# Fitting a nanobody to an acidic surface

How does a binder grip a surface crowded with negative charge? Carboxylates are costly to strip of water, yet on this DUF3806 domain-containing protein from Propionibacteriaceae they lie right beside exposed nonpolar side chains.

Target sequence: MSEDFHTFDHPEANPPLIEPLDEEGREFLAEALEVAVALRLPEGMAELSQLFNDRREQWFAMGEDERPDPNDFITAVSVLVGQRLAQTLGVDWVIYTDDEGTDLALQVPADRLHEAQNLYIFPLDGIASRWPQDGDGDVLAYYEGVTRYVREQLK

Starting nanobody: QVQLQESGGGLEQAGDSLRLSCAASGLTSSKYPMGWFRQAPGKEREFVAYINERIQTTYYTNSVKGRFTISRDNAKNTVYLQMNSLKPEDTAVYYCARASPSLTSSSERYYAYWGQGTQVTVSS

Here is the predicted structure of the unmutated complex.
């Protein structure tokens, strides 16, 4: 978990700009969830993790000219995992902007935490980073690891 | 903040090649996909190509596949579009864009940062 610094706030960085989810962000999440339904992605995290890794291995086994664009699939998995994290942890999506750019994040408010700073989770980057050949393809470990880490930080 | 500047546009003849460059300024990371879009007069802006090194993917719209190549030089913070076998229908203003967050898509709505564009004109 600590190895994936893209999933949590980094205390030595400049403070981020945090904004509420806007209309475009809400539409993005809704469309990704519609894609998840259209692709019949499983509701259980273990089954989703197996499907993600199976599709990932199949995709890398294809010749480069035969590979379809994986983006809609990866995005749909990312948003499903993020929504499940939001439900499990009782947190909301925000727009997170720092020196590297803008991302969608889940915010764990500081008043629920031992530390005096908000904690941020980045499911889109977290899932995308597990797709490359040197990634582990393990969506379930990501979900369980984030959940465990956040729960350990709660008051 | 992230600023993008396209260059390399010009007047070419059909069958020629041209390389566009997109220089990024400010702090950027290779984790964010980069894309090229184009807009012909009187038409909607359309997707051309993207590169996403995080998921090891490049993708092209059908009309340019096999002719155009997108590439990225992270040391120079620059993205290129190599355009071979140019056709008059490639005439457009070409825009460089960076996705935000770590998304990749042919839809322009996933791109938060845009350059000002460079004109490519291909005569028959």
């Amino acid at each position: 978990m600590s190895e994936d610094f893209h999933t949590f706030d980094h205390p030595e960085a400049n403070p981020p700009l945090i904004e509420p989810l806007d209309e475009e962000g809400r539409e993005f999440l809704a469309e990704a969830l519609e894609v998840a339904v259209a692709l019949r992605l499983p509701e259980g995290m273990a089954e989703l993790s197996q499907l993600f890794n199976d599709r990932r291995e199949q995709w890398f086994a294809m010749g480069e000219d035969e590979r379809p664009d994986p983006n809609d699939f990866i995005t749909a998995v990312s948003v499903l995992v993020g929504q499940r994290l939001a439900q499990t942890l009782g947190v909301d999506w925000v727009i997170y902007t720092d020196d590297e750019g803008t991302d969608l994040a889940l915010q764990v408010p500081a008043d629920r935490l031992h530390e005096a700073q908000n904690l941020y989770i980045f499911p889109l980057d977290g899932i995308a980073s597990r797709w490359p050949q040197d990634g582990d393809g393990d969506v379930l470990a990501y979900y369980e690891g984030v959940t465990r880490y956040v729960r350990e930080q709660l008051k | 903040q992230v600023q993008l500047q396209e260059s390399g546009g010009g007047l070419e003849q059909a069958g020629d090649s041209l390389r566009l460059s997109c220089a990024a300024s400010g702090l950027t990371s290779s984790k964010y996909p980069m894309g090229w879009f184009r807009q012909a007069p009187g038409k909607e802006r359309e997707f051309v190509a993207y590169i996403n090194e995080r998921i090891q993917t490049t993708y092209y719209t059908n009309s340019v596949k096999g002719r155009f190549t997108i590439s990225r030089d992270n040391a120079k913070n620059t993205v290129y579009l190599q355009m071979n076998s140019l056709k008059p229908e490639d005439t457009a203003v070409y825009y460089c864009a960076r996705a935000s967050p770590s998304l990749t898509s042919s839809s322009e709505r996933y791109y938060a940062y845009w350059g000002q564009g460079t004109q490519v004109t291909v005569s028959s």

All structures and outcomes here are computed rather than measured. Numbering is sequential along each chain, not by an antibody scheme. Each trial edits the template, the best design so far, and is compared with it.

## CDR3 and the helix around target F28

Trial 1 changes T to I at position 104 and Y to F at 110. Binder T104 touches target N71, also through a backbone hydrogen bond, and Y110 rests on target F28. The predicted grip loosens. The complex cannot be modelled reliably, so the cause stays open.

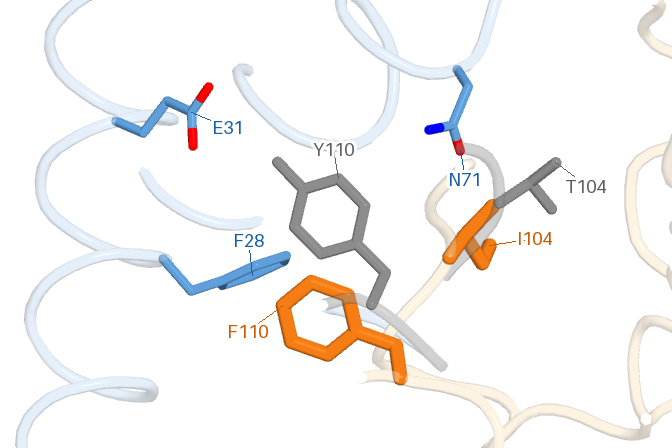
T to I at 104 and Y to F at 110 near target F28, E31 and N71, with old side chains gray, new ones orange and target residues blue. Here and below, any dashes link polar atoms that lie close in one sampled model; the text counts only contacts that most of the models share.

Trial 2 changes P to F at position 101, T to A at 104 and Y to W at 110. The proline lies against target D103 and L124. In the model, the binder becomes far stickier, and this design becomes the template. F101 spans target E24, F28 and T102 through L104, while W110 covers target E24, E27 and F28 and hydrogen-bonds to E31. A104 keeps the backbone bond. The larger rings probably bury more surface, though no edit is isolated.

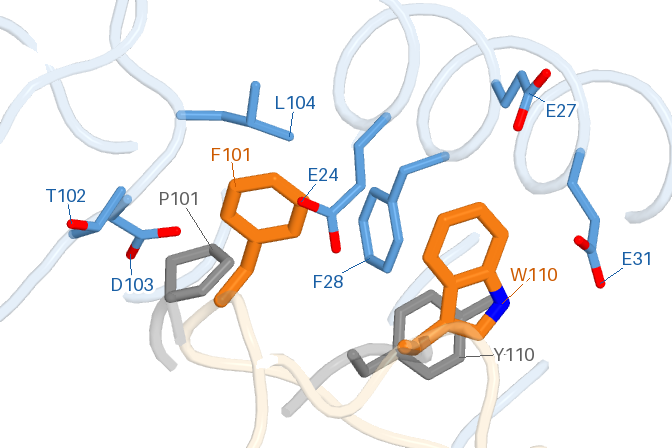
P to F at 101 and Y to W at 110, with target E24, F28, E31 and L104.

Trial 3 changes N to Q at position 52, which grazes target N71, and W to L at 110, which lies along the helix. The computed verdict is strongly unfavorable. Q52 finds no lasting partner, and L110 reaches only target F28, suggesting that lost helix coverage matters.

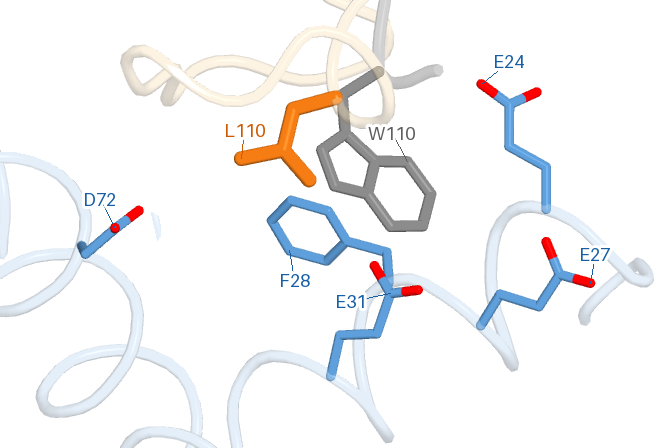
W to L at 110, with target E24, E27, F28 and E31.

Trial 4 changes R to E at position 54, A to T at 104 and W to F at 110. The old residues meet target D125 by a salt bridge, N71 and the helix, respectively. The sequence is predicted to bind about as tightly, and the template stays. E54 faces the like charge of target D125, but T104 keeps the backbone bond and F110 covers the helix, perhaps standing in for tryptophan.

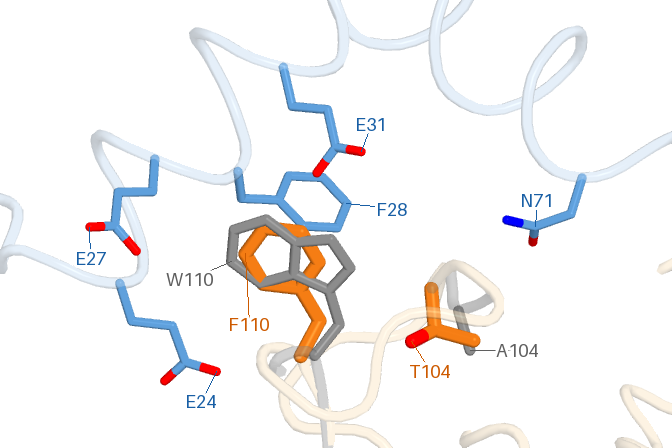
W to F at 110 and A to T at 104, with target E27, F28, E31 and N71.

## Around target D103 and D125

Trial 5 changes S to N at position 102, L to I at 103, R to N at 109 and Y to D at 113. Binder S102 hydrogen-bonds to target D103, L103 nestles against target I74, T75 and L124, R109 pairs with target E27 and E31, and Y113 brushes target T102. Predicted binding is much lower. N109 loses the salt bridges and I103 misses target I74. Either loss could contribute, as could the added negative charge.

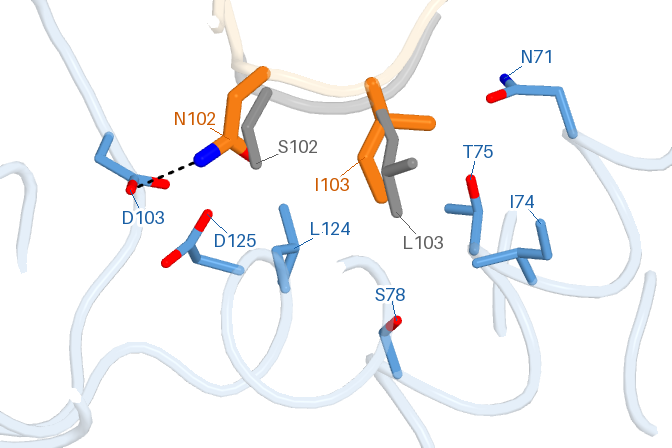
L to I at 103 and S to N at 102, with target I74, T75, D103 and L124.

Trial 6 changes R to L at position 54, the partner of target D125, and S to R at 100, which hydrogen-bonds to target E24. The modelled grip tightens, and both edits enter the template. L54 lies on target D125, A128 and S129, while R100 forms salt bridges with target D22 and E24. Reaching those acids plausibly outweighs the bridge surrendered.

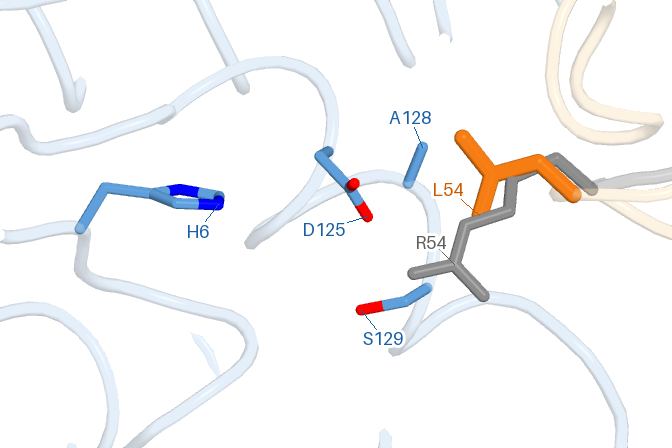
R to L at 54, with target D125, A128 and S129.

## The target's D22 and E24 and the flanking loops

Trial 7 changes R to S at position 100, which bridges those acids, and A to F at 104, whose backbone bonds to target N71. The binder is predicted to be less sticky. F104 adds contact with target N71, but S100 offers only a hydrogen bond to target E24, so lost charge pairing is a likely cost.

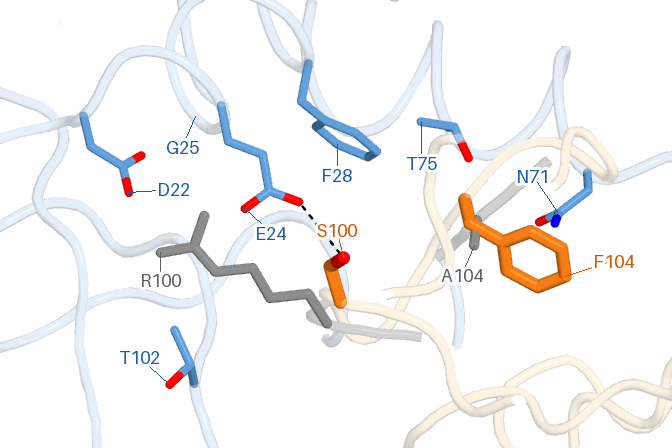
R to S at 100 and A to F at 104, with target D22, E24 and N71.

Trial 8 changes Q to R at position 56, F to R at 101 and W to Y at 110. Q56 touches target P132, F101 sits among target F28, I95 and L104, and W110 lines the helix. The prediction is strongly unfavorable. R56 and R101 gain salt bridges to target D134 and E24, respectively, but packing shrinks at 101 and 110, and R100 loses target D22. New ion pairs apparently cannot repay those losses.

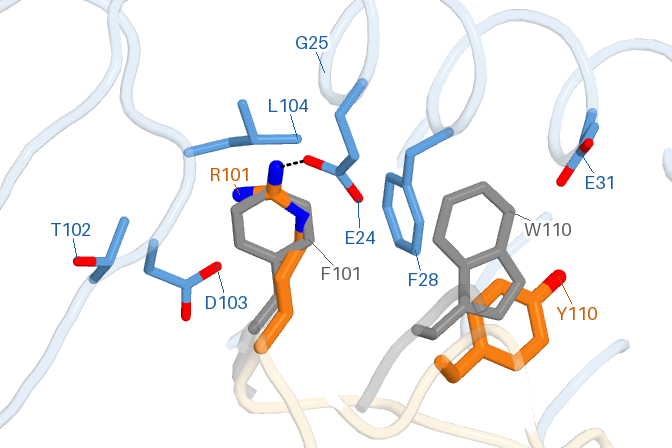
F to R at 101 and W to Y at 110, with target E24, F28 and L104.

Trial 9 changes Y to L at position 32 and T to P at 57. Y32 touches target G101 and hydrogen-bonds to the backbone of target T102, while T57 rests on target W59 and P70. The sequence is expected to bind more loosely. L32 only skims the target, P57 has no stable contact, and neighboring Q56 leaves target P132. Proline may be disturbing CDR2.

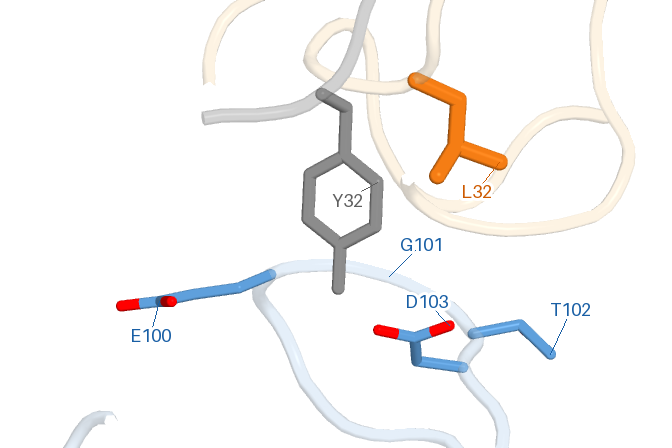
Y to L at 32, with target E100, G101 and T102.

Trial 10 changes R to S at position 100, F to R at 101 and W to Y at 110. Together, the old residues engage target D22, E24 and the surface around F28. Computed binding is far lower. S100 makes no salt bridge, and R101 and Y110 hold only target F28. An arginine one position along seems to replace neither the original charge nor the ring.

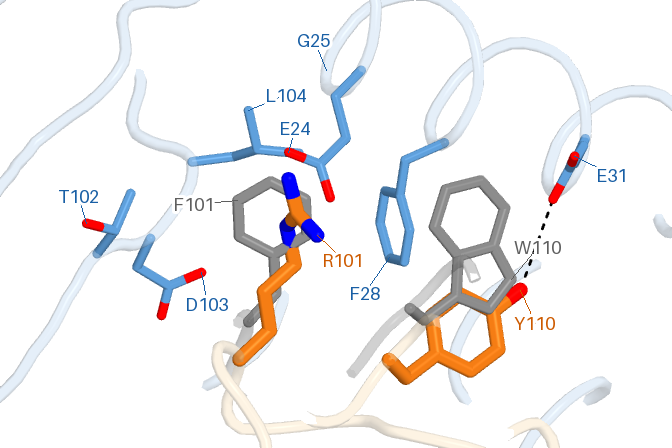
F to R at 101 and W to Y at 110, with target F28, E31 and D103.

Trial 11 changes L to E at position 54, which covers target D125, A128 and S129, and R to S at 100, the partner of target D22 and E24. The predicted hold weakens. E54 brings its charge close to target D125, and S100 keeps only a hydrogen bond to target E24. Since glutamate is tolerated in trial 4, losing the arginine may matter more.

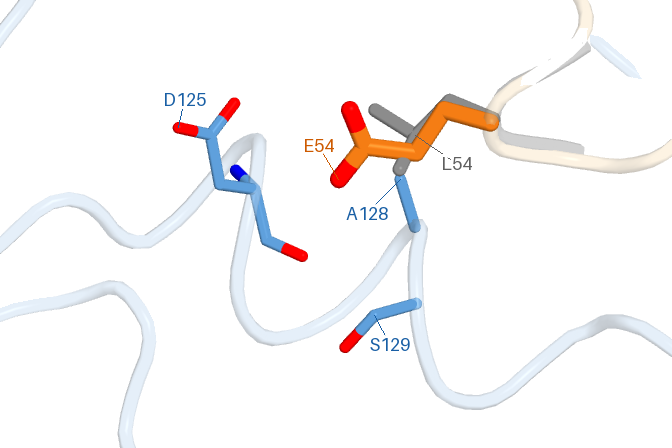
L to E at 54, with target D125, A128 and S129.

## CDR2 and the surface near target D69 and P132

Trial 12 changes L to R at position 54, Y to L at 59, F to H at 101 and S to T at 105. On the target, L54 meets the D125 helix, Y59 touches P68 and D69, F101 covers the F28 patch, and S105 grazes N71 and D72. The modelled binder is less sticky. R54 pairs with target E3 and D125, but L59 loses target P68, and H101 loses target I95 while hydrogen-bonding to E24. Reduced nonpolar contact may be responsible.

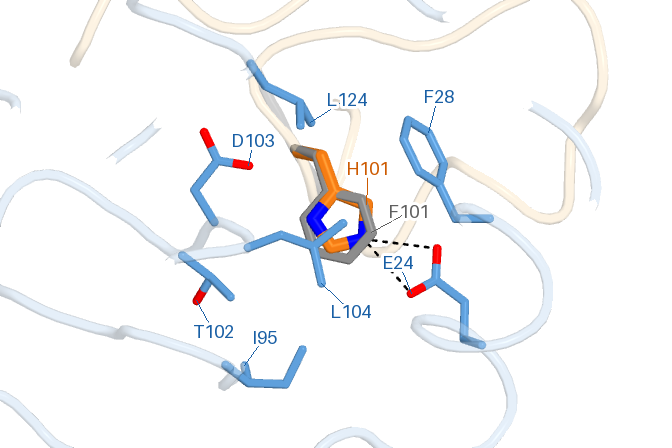
F to H at 101, with target E24, F28, I95 and L104.

Trial 13 changes Y to L at position 32, Q to E at 56, S to T at 102 and S to V at 106. The first three touch target T102, P132 and D103, respectively, while S106 has no regular partner. The computed call is favorable, and all four edits join the template. Binder T102 keeps its hydrogen bonds and adds target L124, E56 adds target F60 despite nearby D134, and V106 brushes target D69, to which binder S105 now hydrogen-bonds. These gains may together offset the contacts lost at 32.

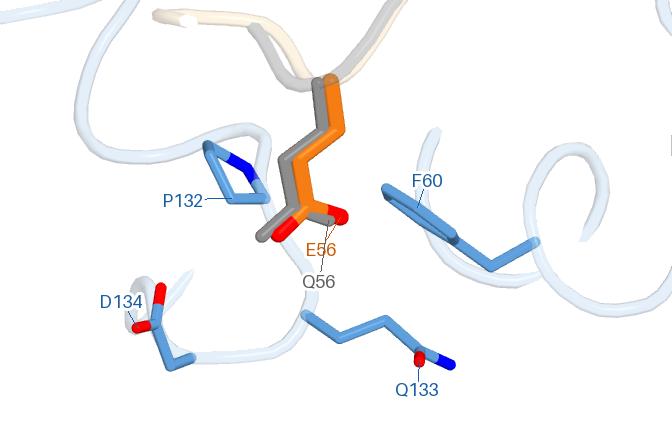
Q to E at 56, with target F60, P132 and D134.

Trial 14 changes S to E at position 29, Y to G at 50, L to R at 54 and Y to R at 59. S29 skims target E100, both tyrosines contact target D69, and L54 lies by target D125. The sequence is predicted to bind more loosely. R54 and R59 form salt bridges with target D125 and D69, but binder positions 50 and 105 lose their hydrogen bonds to D69, which may cost more.

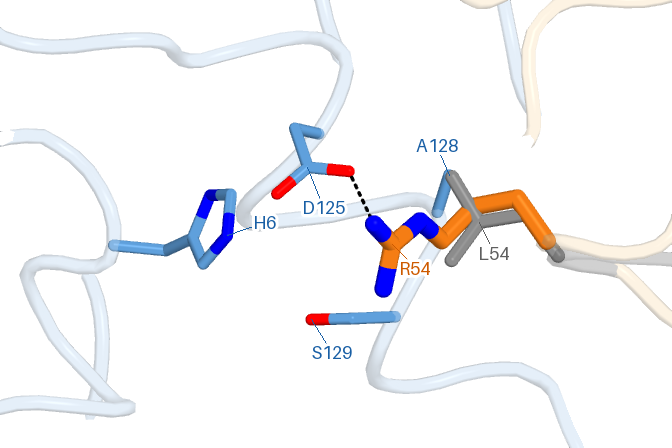
L to R at 54, with target D125, A128 and S129.

Trial 15 changes L to M at position 54, on the target's D125 helix, and R to T at 100, paired with target D22 and E24. Expected binding is much lower. M54 loses target S129, and T100 only hydrogen-bonds to target E24. The missing salt bridges probably contribute, but the contacts do not explain so large a drop.

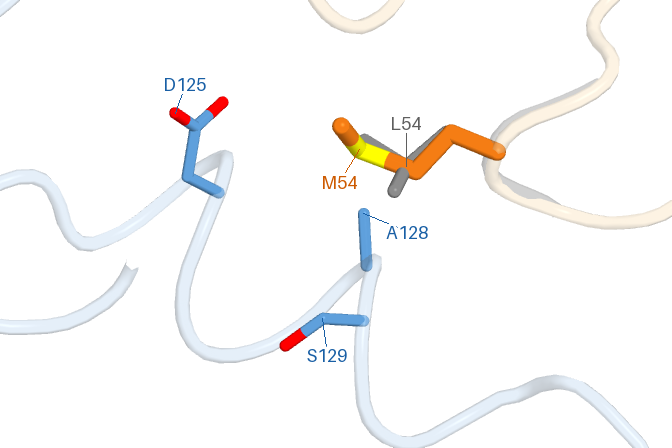
L to M at 54, with target D125, A128 and S129.

## The whole interface

The best design comes from trial 13, builds on trials 2 and 6, and is predicted to bind far better than the start, with a confidently modelled interface.

Final sequence: QVQLQESGGGLEQAGDSLRLSCAASGLTSSKLPMGWFRQAPGKEREFVAYINELIETTYYTNSVKGRFTISRDNAKNTVYLQMNSLKPEDTAVYYCARARFTLASVSERWYAYWGQGTQVTVSS

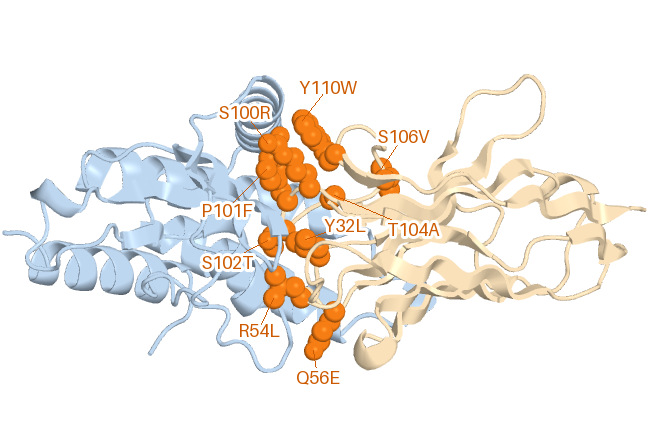
The final complex, with the target pale blue, the binder pale orange and side chains that differ from the start as orange spheres.

Because edits always come in groups, preferences at single positions are inferences. In the binder's CDR3, the predictions favor phenylalanine at 101 on the nonpolar patch, tryptophan or perhaps phenylalanine at 110 along the helix, and arginines at 100 and 109 facing paired acids. Between them, they favor a small hydroxyl side chain at 102 and leucine at 103, while 104 bonds through its backbone. In CDR2, they favor tyrosines at 50 and 59, leucine at 54 and threonine at 57.

The predictions disfavor designs with short polar residues at 100, arginine or histidine at 101, leucine or tyrosine at 110, or proline at 57. On this acidic target, they favor positive charge where it reaches carboxylates without sacrificing aromatic packing.